Mutating a minibinder against a bacterial NIPSNAP domain-containing protein

Target sequence: MYYELRSYDINPDRIDEYLVWASTKAVPFFKSRGMRVIGFWKAVDTAEAEFPPSGPASTTNVHWMIAWESEAEMRSKWAEVRASDEMKEIMKERIDPETGGQKWHRVVRSALLAPTEASPLQ

Starting binder: MTIAEASDEAEDVANELGILVNEIVFEPYSDKIIIRVKNPDGKSTTPRSVSIRLDPKTKIIYVQPSGGKAKAVSASDVELFKRYVADALRAIAS

A model of the two together, with the target as the first chain:
């Protein structure tokens, strides 16, 4: 299995609104299209504790993961999903109507991961 | 086409070309996005990116690969925009 890890810097002033949309619209839609969503997580703020991450890589506050049997499956499924009318309709909420830009996302990162022998998730 | 829609179209183009996008930056309070890709050989640390900027007055989009020249296209010409993005992505992925 391969695992696609998506990591977002979501505007903190609007993150609760984003998470409602993700839980009621985006994630149910992705699952309905047969995507194996492993999890959808909000970063836990431990900065009060001592050693928060710093720098650009440390600004991501939402993470989610999809399991793929191959890179080819990943590309084919994303192409299918992104072409659908339902995806286009659901994704309209992401657009700020005043600016035409992103309402929530400031940064989107992705990586394709392979498990090591140490990983419980294979 | 809005700048958010342009970002979606550019991601579709990258997927069609088999190019892994590492990062997309949506600059706050601007009509610009930066798409960063993994280096094809995995050895270079030089940043490879495509910049996409919408001029809100003229409705012209500028597509520019890192180290290359910007190409201008009307925000209403989605097919030419996608072609310029594909050219830019191929240029930085080679």
């Amino acid at each position: 299995m391969y695992y696609e890890l998506r990591s977002y810097d979501i505007n903190p002033d609007r993150i609760d609104e984003y998470l409602v949309w993700a839980s009621t619209k985006a994630v149910p839609f992705f699952k309905s299209r047969g995507m194996r969503v492993i999890g959808f997580w909000k970063a836990v703020d431990t900065a009060e504790a001592e050693f928060p991450p710093s720098g650009p890589a440390s600004t991501t506050n939402v993470h989610w993961m999809i399991a793929w049997e191959s890179e080819a499956e990943m590309r084919s499924k994303w192409a299918e999903v992104r072409a659908s009318d339902e995806m286009k309709e659901i994704m309209k909420e992401r657009i700020d109507p005043e600016t035409g830009g992103q309402k929530w996302h400031r940064v989107v990162r992705s990586a394709l991961l392979a498990p090591t022998e140490a990983s419980p998730l294979q | 086409m809005t700048i958010a829609e342009a970002s979606d179209e550019a991601e579709d183009v990258a997927n069609e070309l088999g190019i892994l996008v590492n990062e997309i930056v949506f600059e706050p309070y601007s009509d610009k996005i930066i798409i960063r890709v993994k280096n094809p050989d995995g050895k270079s640390t030089t940043p490879r990116s495509v910049s996409i900027r919408l001029d809100p007055k003229t409705k012209i989009i500028y597509v520019q690969p890192s180290g290359g020249k910007a190409k201008a296209v009307s925000a209403s010409d989605v097919e030419l925009f996608k072609r310029y993005v594909a050219d830019a992505l191929r240029a930085i992925a080679s």

All structures here are computed, so every effect on binding is a prediction rather than a measurement.

1. How well does a binder carrying Ala4 to Val and Glu23 to Asn hold the target, compared with the starting design? Prediction: Far less well, so the starting design remains the current lead. Ala4, in the first helix, rests against target Ile95 and Gly101, while Glu23, in the first strand, forms a salt bridge with target Arg109. The variant cannot be placed reliably, and neither mutation can be singled out.

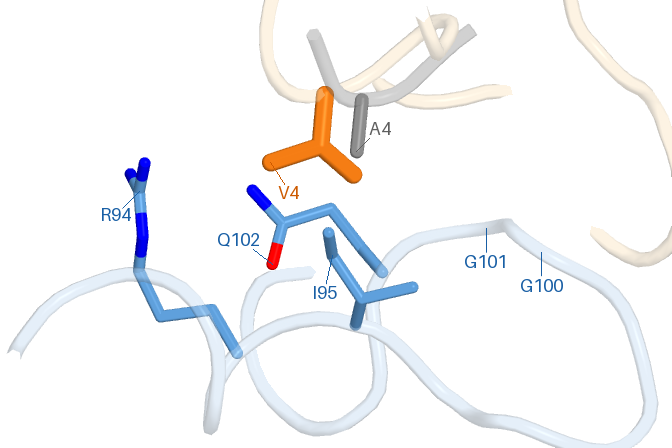
Ala4 to Val, with the old side chain gray, the new one orange, and target residues including Ile95 and Gly101 blue. Only one of the repeated predictions is pictured each time, with dashes for its possible hydrogen bonds; a bond that most other predictions lack is treated as absent in the text.

2. Does Thr2 to Tyr tend to improve or spoil binding? Prediction: It seems to do neither. This loop residue gives up a hydrogen bond to the backbone of target Gly100 but adds packing against target Ile95, possibly an even trade.

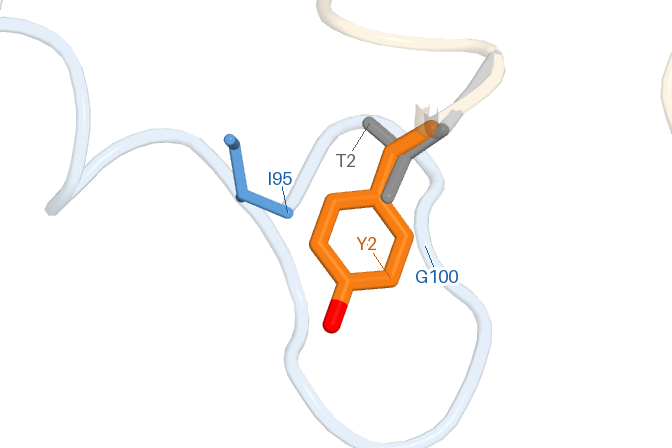
Thr2 to Tyr, with target Ile95 and Gly100.

3. Which binds more strongly, the current lead or a variant with Leu20 to Lys and Phe26 to Tyr? Prediction: The current lead. Lys20, in a loop, gains a salt bridge to target Glu71, and Tyr26 keeps phenylalanine's contacts on the first strand. Binder Asn15, however, loses its hydrogen bond to target Arg75. Either mutation could be responsible.

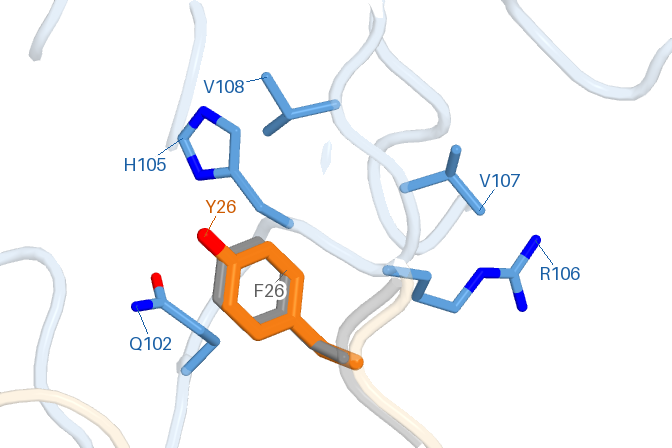
Phe26 to Tyr, with target Gln102, His105, Arg106 and Val108.

4. Would Glu11 to Ile with Ala14 to Gly bind better or worse? Prediction: Worse; binding drops. Isoleucine cannot keep glutamate's salt bridges to target Arg6 and Arg82. Glycine loses a faint contact with target Arg75 and may also loosen the first helix, which holds both positions.

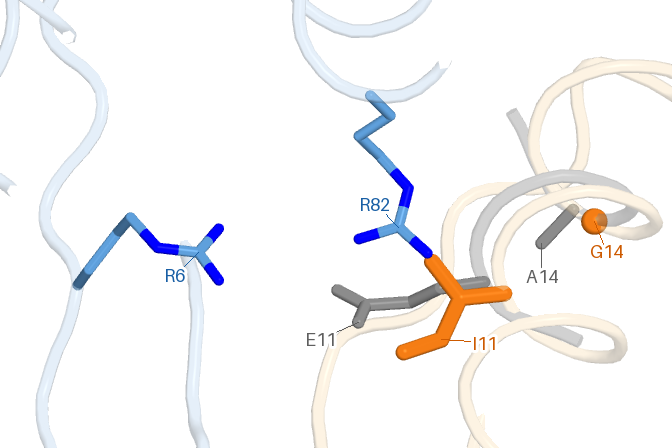
Glu11 to Ile and Ala14 to Gly, with target Arg6 and Arg82.

5. Is Ile3 to Thr likely to help or harm binding? Prediction: Apparently neither. At the start of the first helix, threonine keeps the backbone hydrogen bond to target Gly100 and adds another through its hydroxyl. Binder Phe26 loses contact with target Val108, perhaps offsetting that gain.

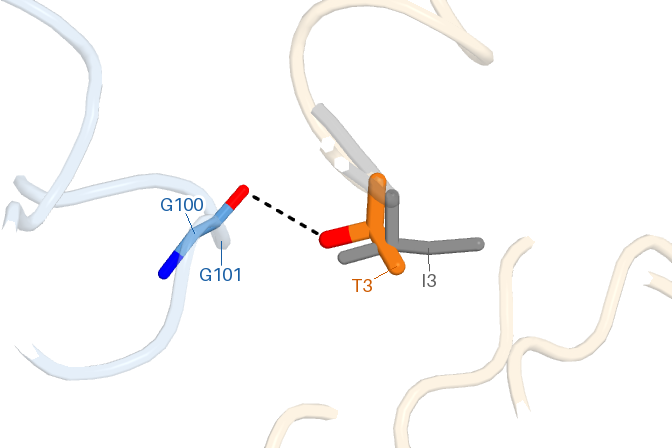
Ile3 to Thr, with target Gly100 and Gly101.

6. How does Val21 to Ser with Phe26 to Val rank against the current lead? Prediction: The lead binds far more strongly. The Phe26 ring nestles among target Gln102, His105, Arg106 and Val108, whereas valine only grazes Arg106. Loop residue 21 loses its backbone hydrogen bond to target Ser110, and binder Thr2 and Ala4 lose their bonds to target Gly100.

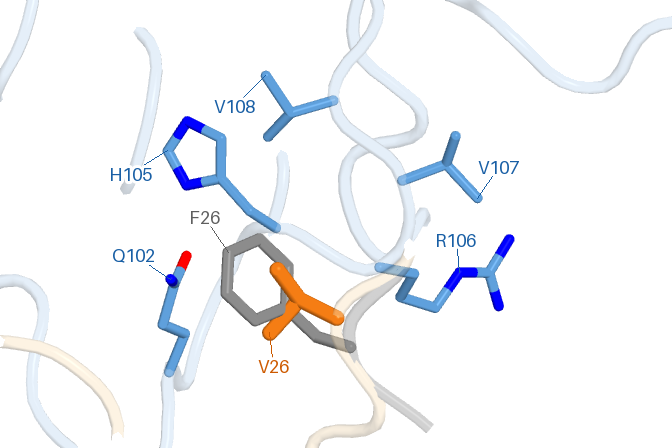
Phe26 to Val, with target Gln102, His105, Arg106 and Val108.

7. If I order Ala4 to Leu, should I expect better or worse binding? Prediction: Worse. Leucine reaches target Arg94 and Gln102, but both it and binder Thr2 lose their hydrogen bonds to target Gly100. The extra bulk probably pushes the binder's tip away from that target loop.

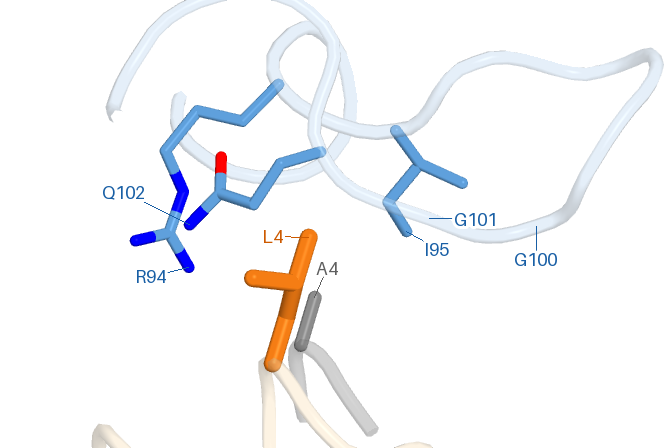
Ala4 to Leu, with target Arg94, Ile95, Gly100 and Gln102.

8. Does Glu23 to Ile improve or spoil binding? Prediction: It spoils it badly. Glutamate lies against target Val107 and Arg109 and pairs with the arginine's positive charge. Losing that pairing is a plausible cause, although the variant yields no trustworthy bound structure to inspect.

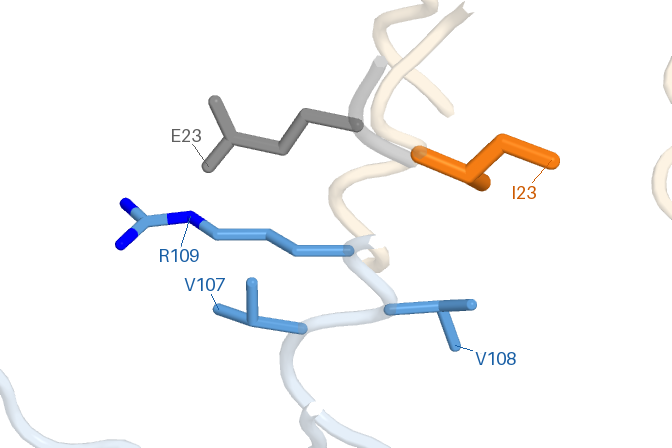
Glu23 to Ile, with target Val107, Val108 and Arg109.

9. Which is stronger, Asn15 to Arg or the current lead? Prediction: Neither; they look equivalent. This helix position trades a hydrogen bond to the backbone of target Arg75 for packing against target Trp78, and brings a like charge near target Arg6. A new salt bridge from binder Asp8 to target Arg82 may help balance the costs.

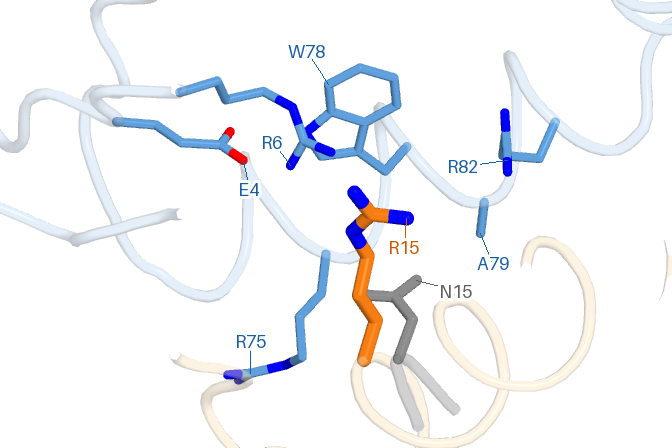
Asn15 to Arg, with target Arg6, Arg75, Trp78 and Arg82.

10. Does Ala4 to Asn bind better or worse than the current lead? Prediction: Worse; binding weakens. Asparagine gains a hydrogen bond to target Gln102, but binder positions 2 and 4 lose theirs to target Gly100, as with leucine. Binder Glu11 also loses its salt bridge to target Arg6. Size seems to matter more than polarity here.

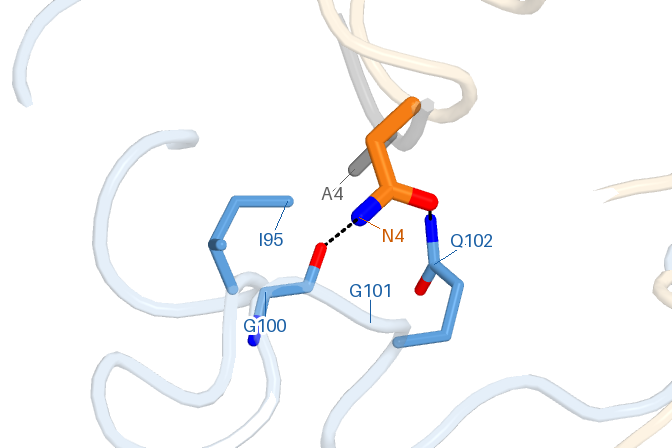
Ala4 to Asn, with target Ile95, Gly100 and Gln102.

11. Could you tell me whether Asn22 to Leu helps or hurts binding? Prediction: It seems to do neither. This strand residue holds target Ser110 through a hydrogen bond between backbones, which leucine preserves, so the side chain probably matters little.

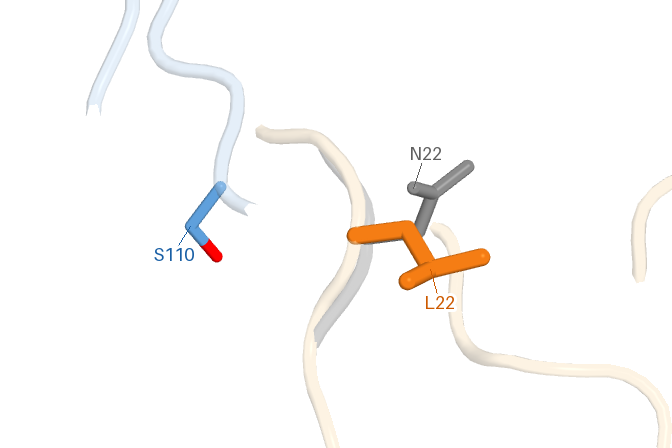
Asn22 to Leu, with target Ser110.

12. How does Phe26 to Arg compare with the current lead? Prediction: The lead is far stronger. No dependable binding arrangement emerges for the variant. A flexible, positive side chain is probably a poor substitute for a ring that lies against target Arg106, itself positive.

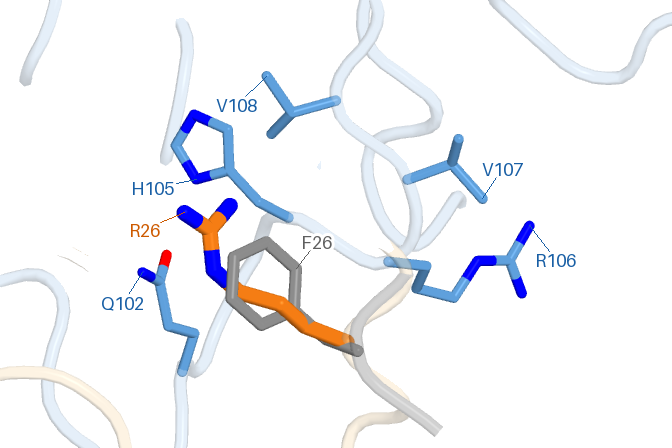
Phe26 to Arg, with target Gln102, His105 and Arg106.

13. Would ordering Ile3 to Lys with Phe26 to Ser give me better or worse binding? Prediction: Much worse. Both positions keep their backbone hydrogen bonds, to target Gly100 and Arg106 respectively, but the small serine loses all of the ring's packing. That is the likelier cause, though this pair does not isolate it.

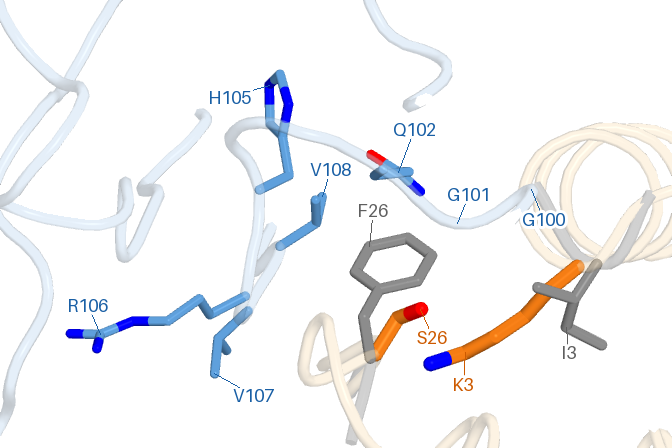
Ile3 to Lys and Phe26 to Ser, with target Gly100, Gln102, His105 and Arg106.

14. Does Phe26 to Trp tend to strengthen or weaken binding? Prediction: It weakens it greatly. Tryptophan still meets target Gln102 and Arg106 but loses target His105 and Val108, suggesting that its double ring is too large to settle in the same place.

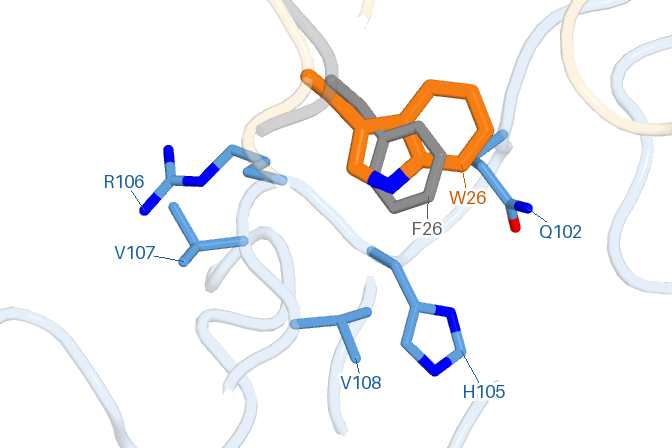
Phe26 to Trp, with target Gln102, His105, Arg106 and Val108.

15. Which binds more tightly, the current lead or Leu20 to Ile with Phe26 to Asn? Prediction: The current lead. Isoleucine, like leucine, only brushes the target. Asn26 retains target Arg106 and forms a hydrogen bond to the backbone of target His105, which may not repay the loss of the ring's broader packing.

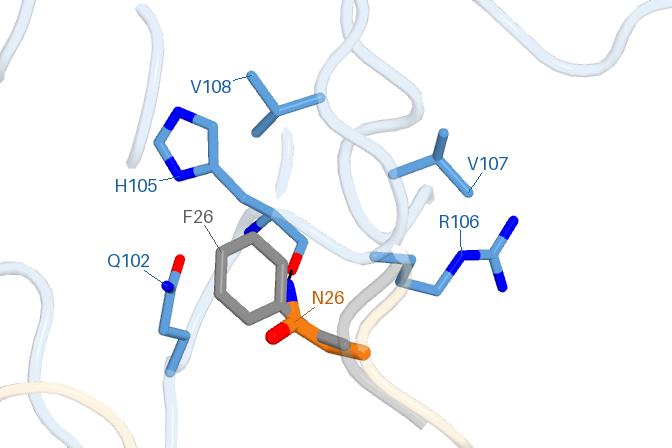
Phe26 to Asn, with target His105 and Arg106.

16. Does the Leu20 to Phe variant bind better or worse than the current lead? Prediction: Far better, and it takes over as the lead. Leucine only skims target Glu71, Met74 and Arg75, whereas phenylalanine presses against target Met74, Ser110, Ala111 and Leu112. The larger ring appears to fill a mostly nonpolar patch between helix and strand. Binder Asn22 gains a hydrogen bond to target Ser110 as binder Val21 loses one.

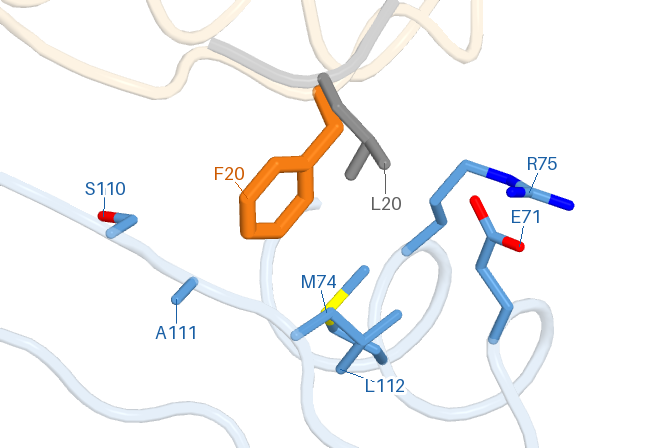
Leu20 to Phe, with target Met74, Ser110, Ala111 and Leu112.

17. Do Glu5 to Arg and Glu11 to Asp together improve or spoil binding? Prediction: They tend to spoil it. In the first helix, position 5 loses contact with target Ile95. Asp11 keeps a salt bridge to target Arg82 but no longer packs against it or reaches target Arg6, presumably because aspartate is shorter. Either loss could contribute.

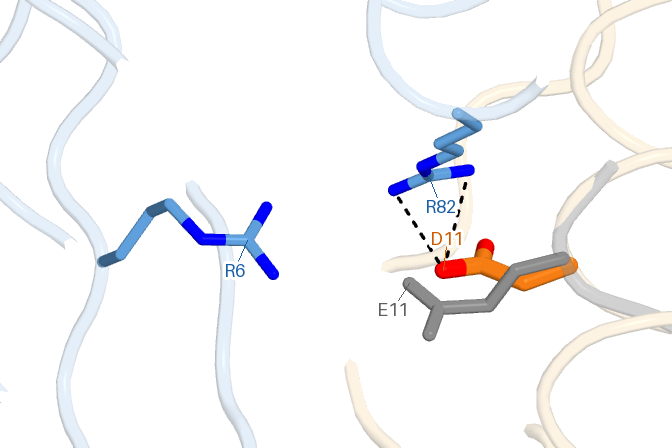
Glu11 to Asp, with target Arg6 and Arg82.

18. How does Ser7 to Val with Phe26 to His rank against the current lead? Prediction: The variant appears stronger and becomes the lead, retaining Phe20. Histidine's compact ring loses target Val108 but stays against target Gln102, His105 and Arg106, while binder Tyr29 newly touches target Thr99. Helix position 7 makes no lasting target contact before or after. The contacts do not clearly explain the gain or show which mutation supplies it.

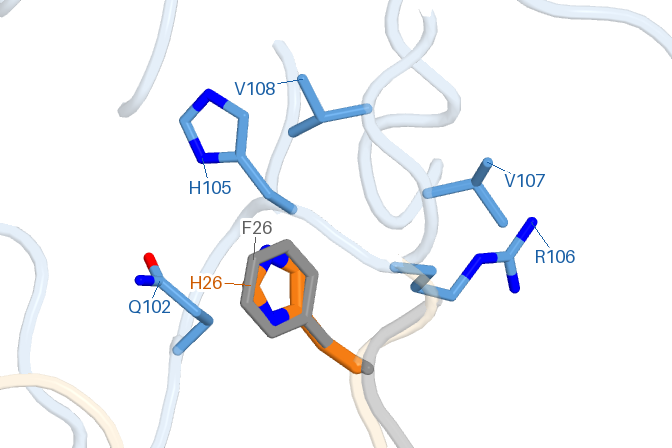
Phe26 to His, with target Gln102, His105, Arg106 and Val108.

19. Should I expect better or worse binding from Lys38 to Pro? Prediction: Neither; it is about the same, and the current lead stays. This position in the second strand has no persistent target contact with either side chain.

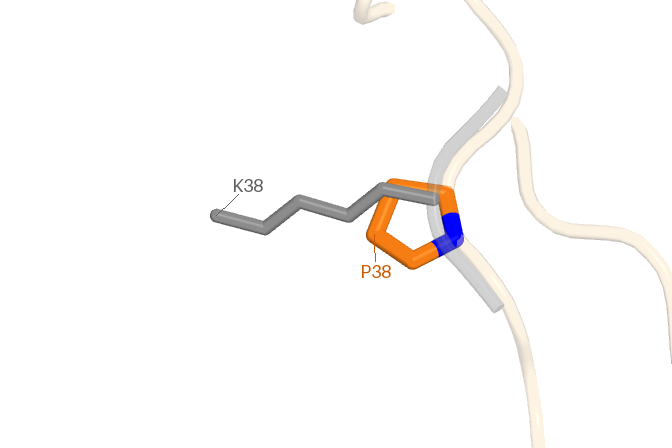
Lys38 to Pro, with no target residue near enough to draw.

The best design overall carries Ser7 to Val, Leu20 to Phe and Phe26 to His, and is predicted to bind far better than the start: MTIAEAVDEAEDVANELGIFVNEIVHEPYSDKIIIRVKNPDGKSTTPRSVSIRLDPKTKIIYVQPSGGKAKAVSASDVELFKRYVADALRAIAS

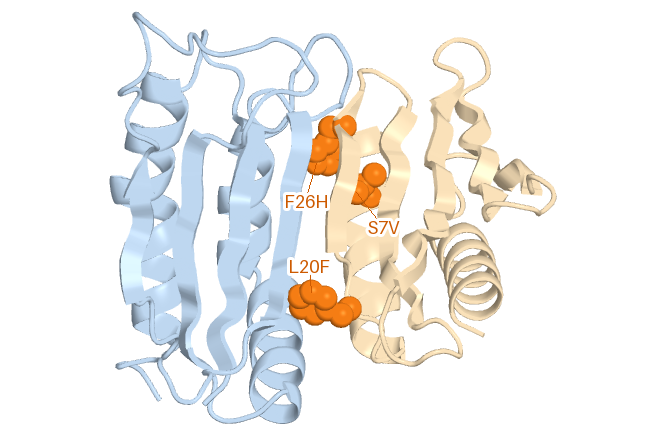
The final complex, with the target pale blue, the binder pale orange and the mutated side chains as orange spheres.

What does this target want from a binder? The predictions favor a strand whose backbone at positions 22, 24 and 26 pairs with target Ser110, Val108 and Arg106, with a ring at either end. Phenylalanine at binder position 20, against target Met74 and Leu112, gives the clearest gain. Position 26 suits a compact aromatic, histidine or phenylalanine. Glutamates at binder positions 11 and 23 complement target Arg82 and Arg109, and a small alanine at position 4 seems to let the backbone reach target Gly100.

The predictions argue against enlarging binder position 4, removing the charge at 23, or placing arginine or tryptophan at 26. Shortening or neutralizing Glu11, and putting tyrosine or a small nonaromatic residue at 26, also look unfavorable, though that evidence comes only from paired mutations.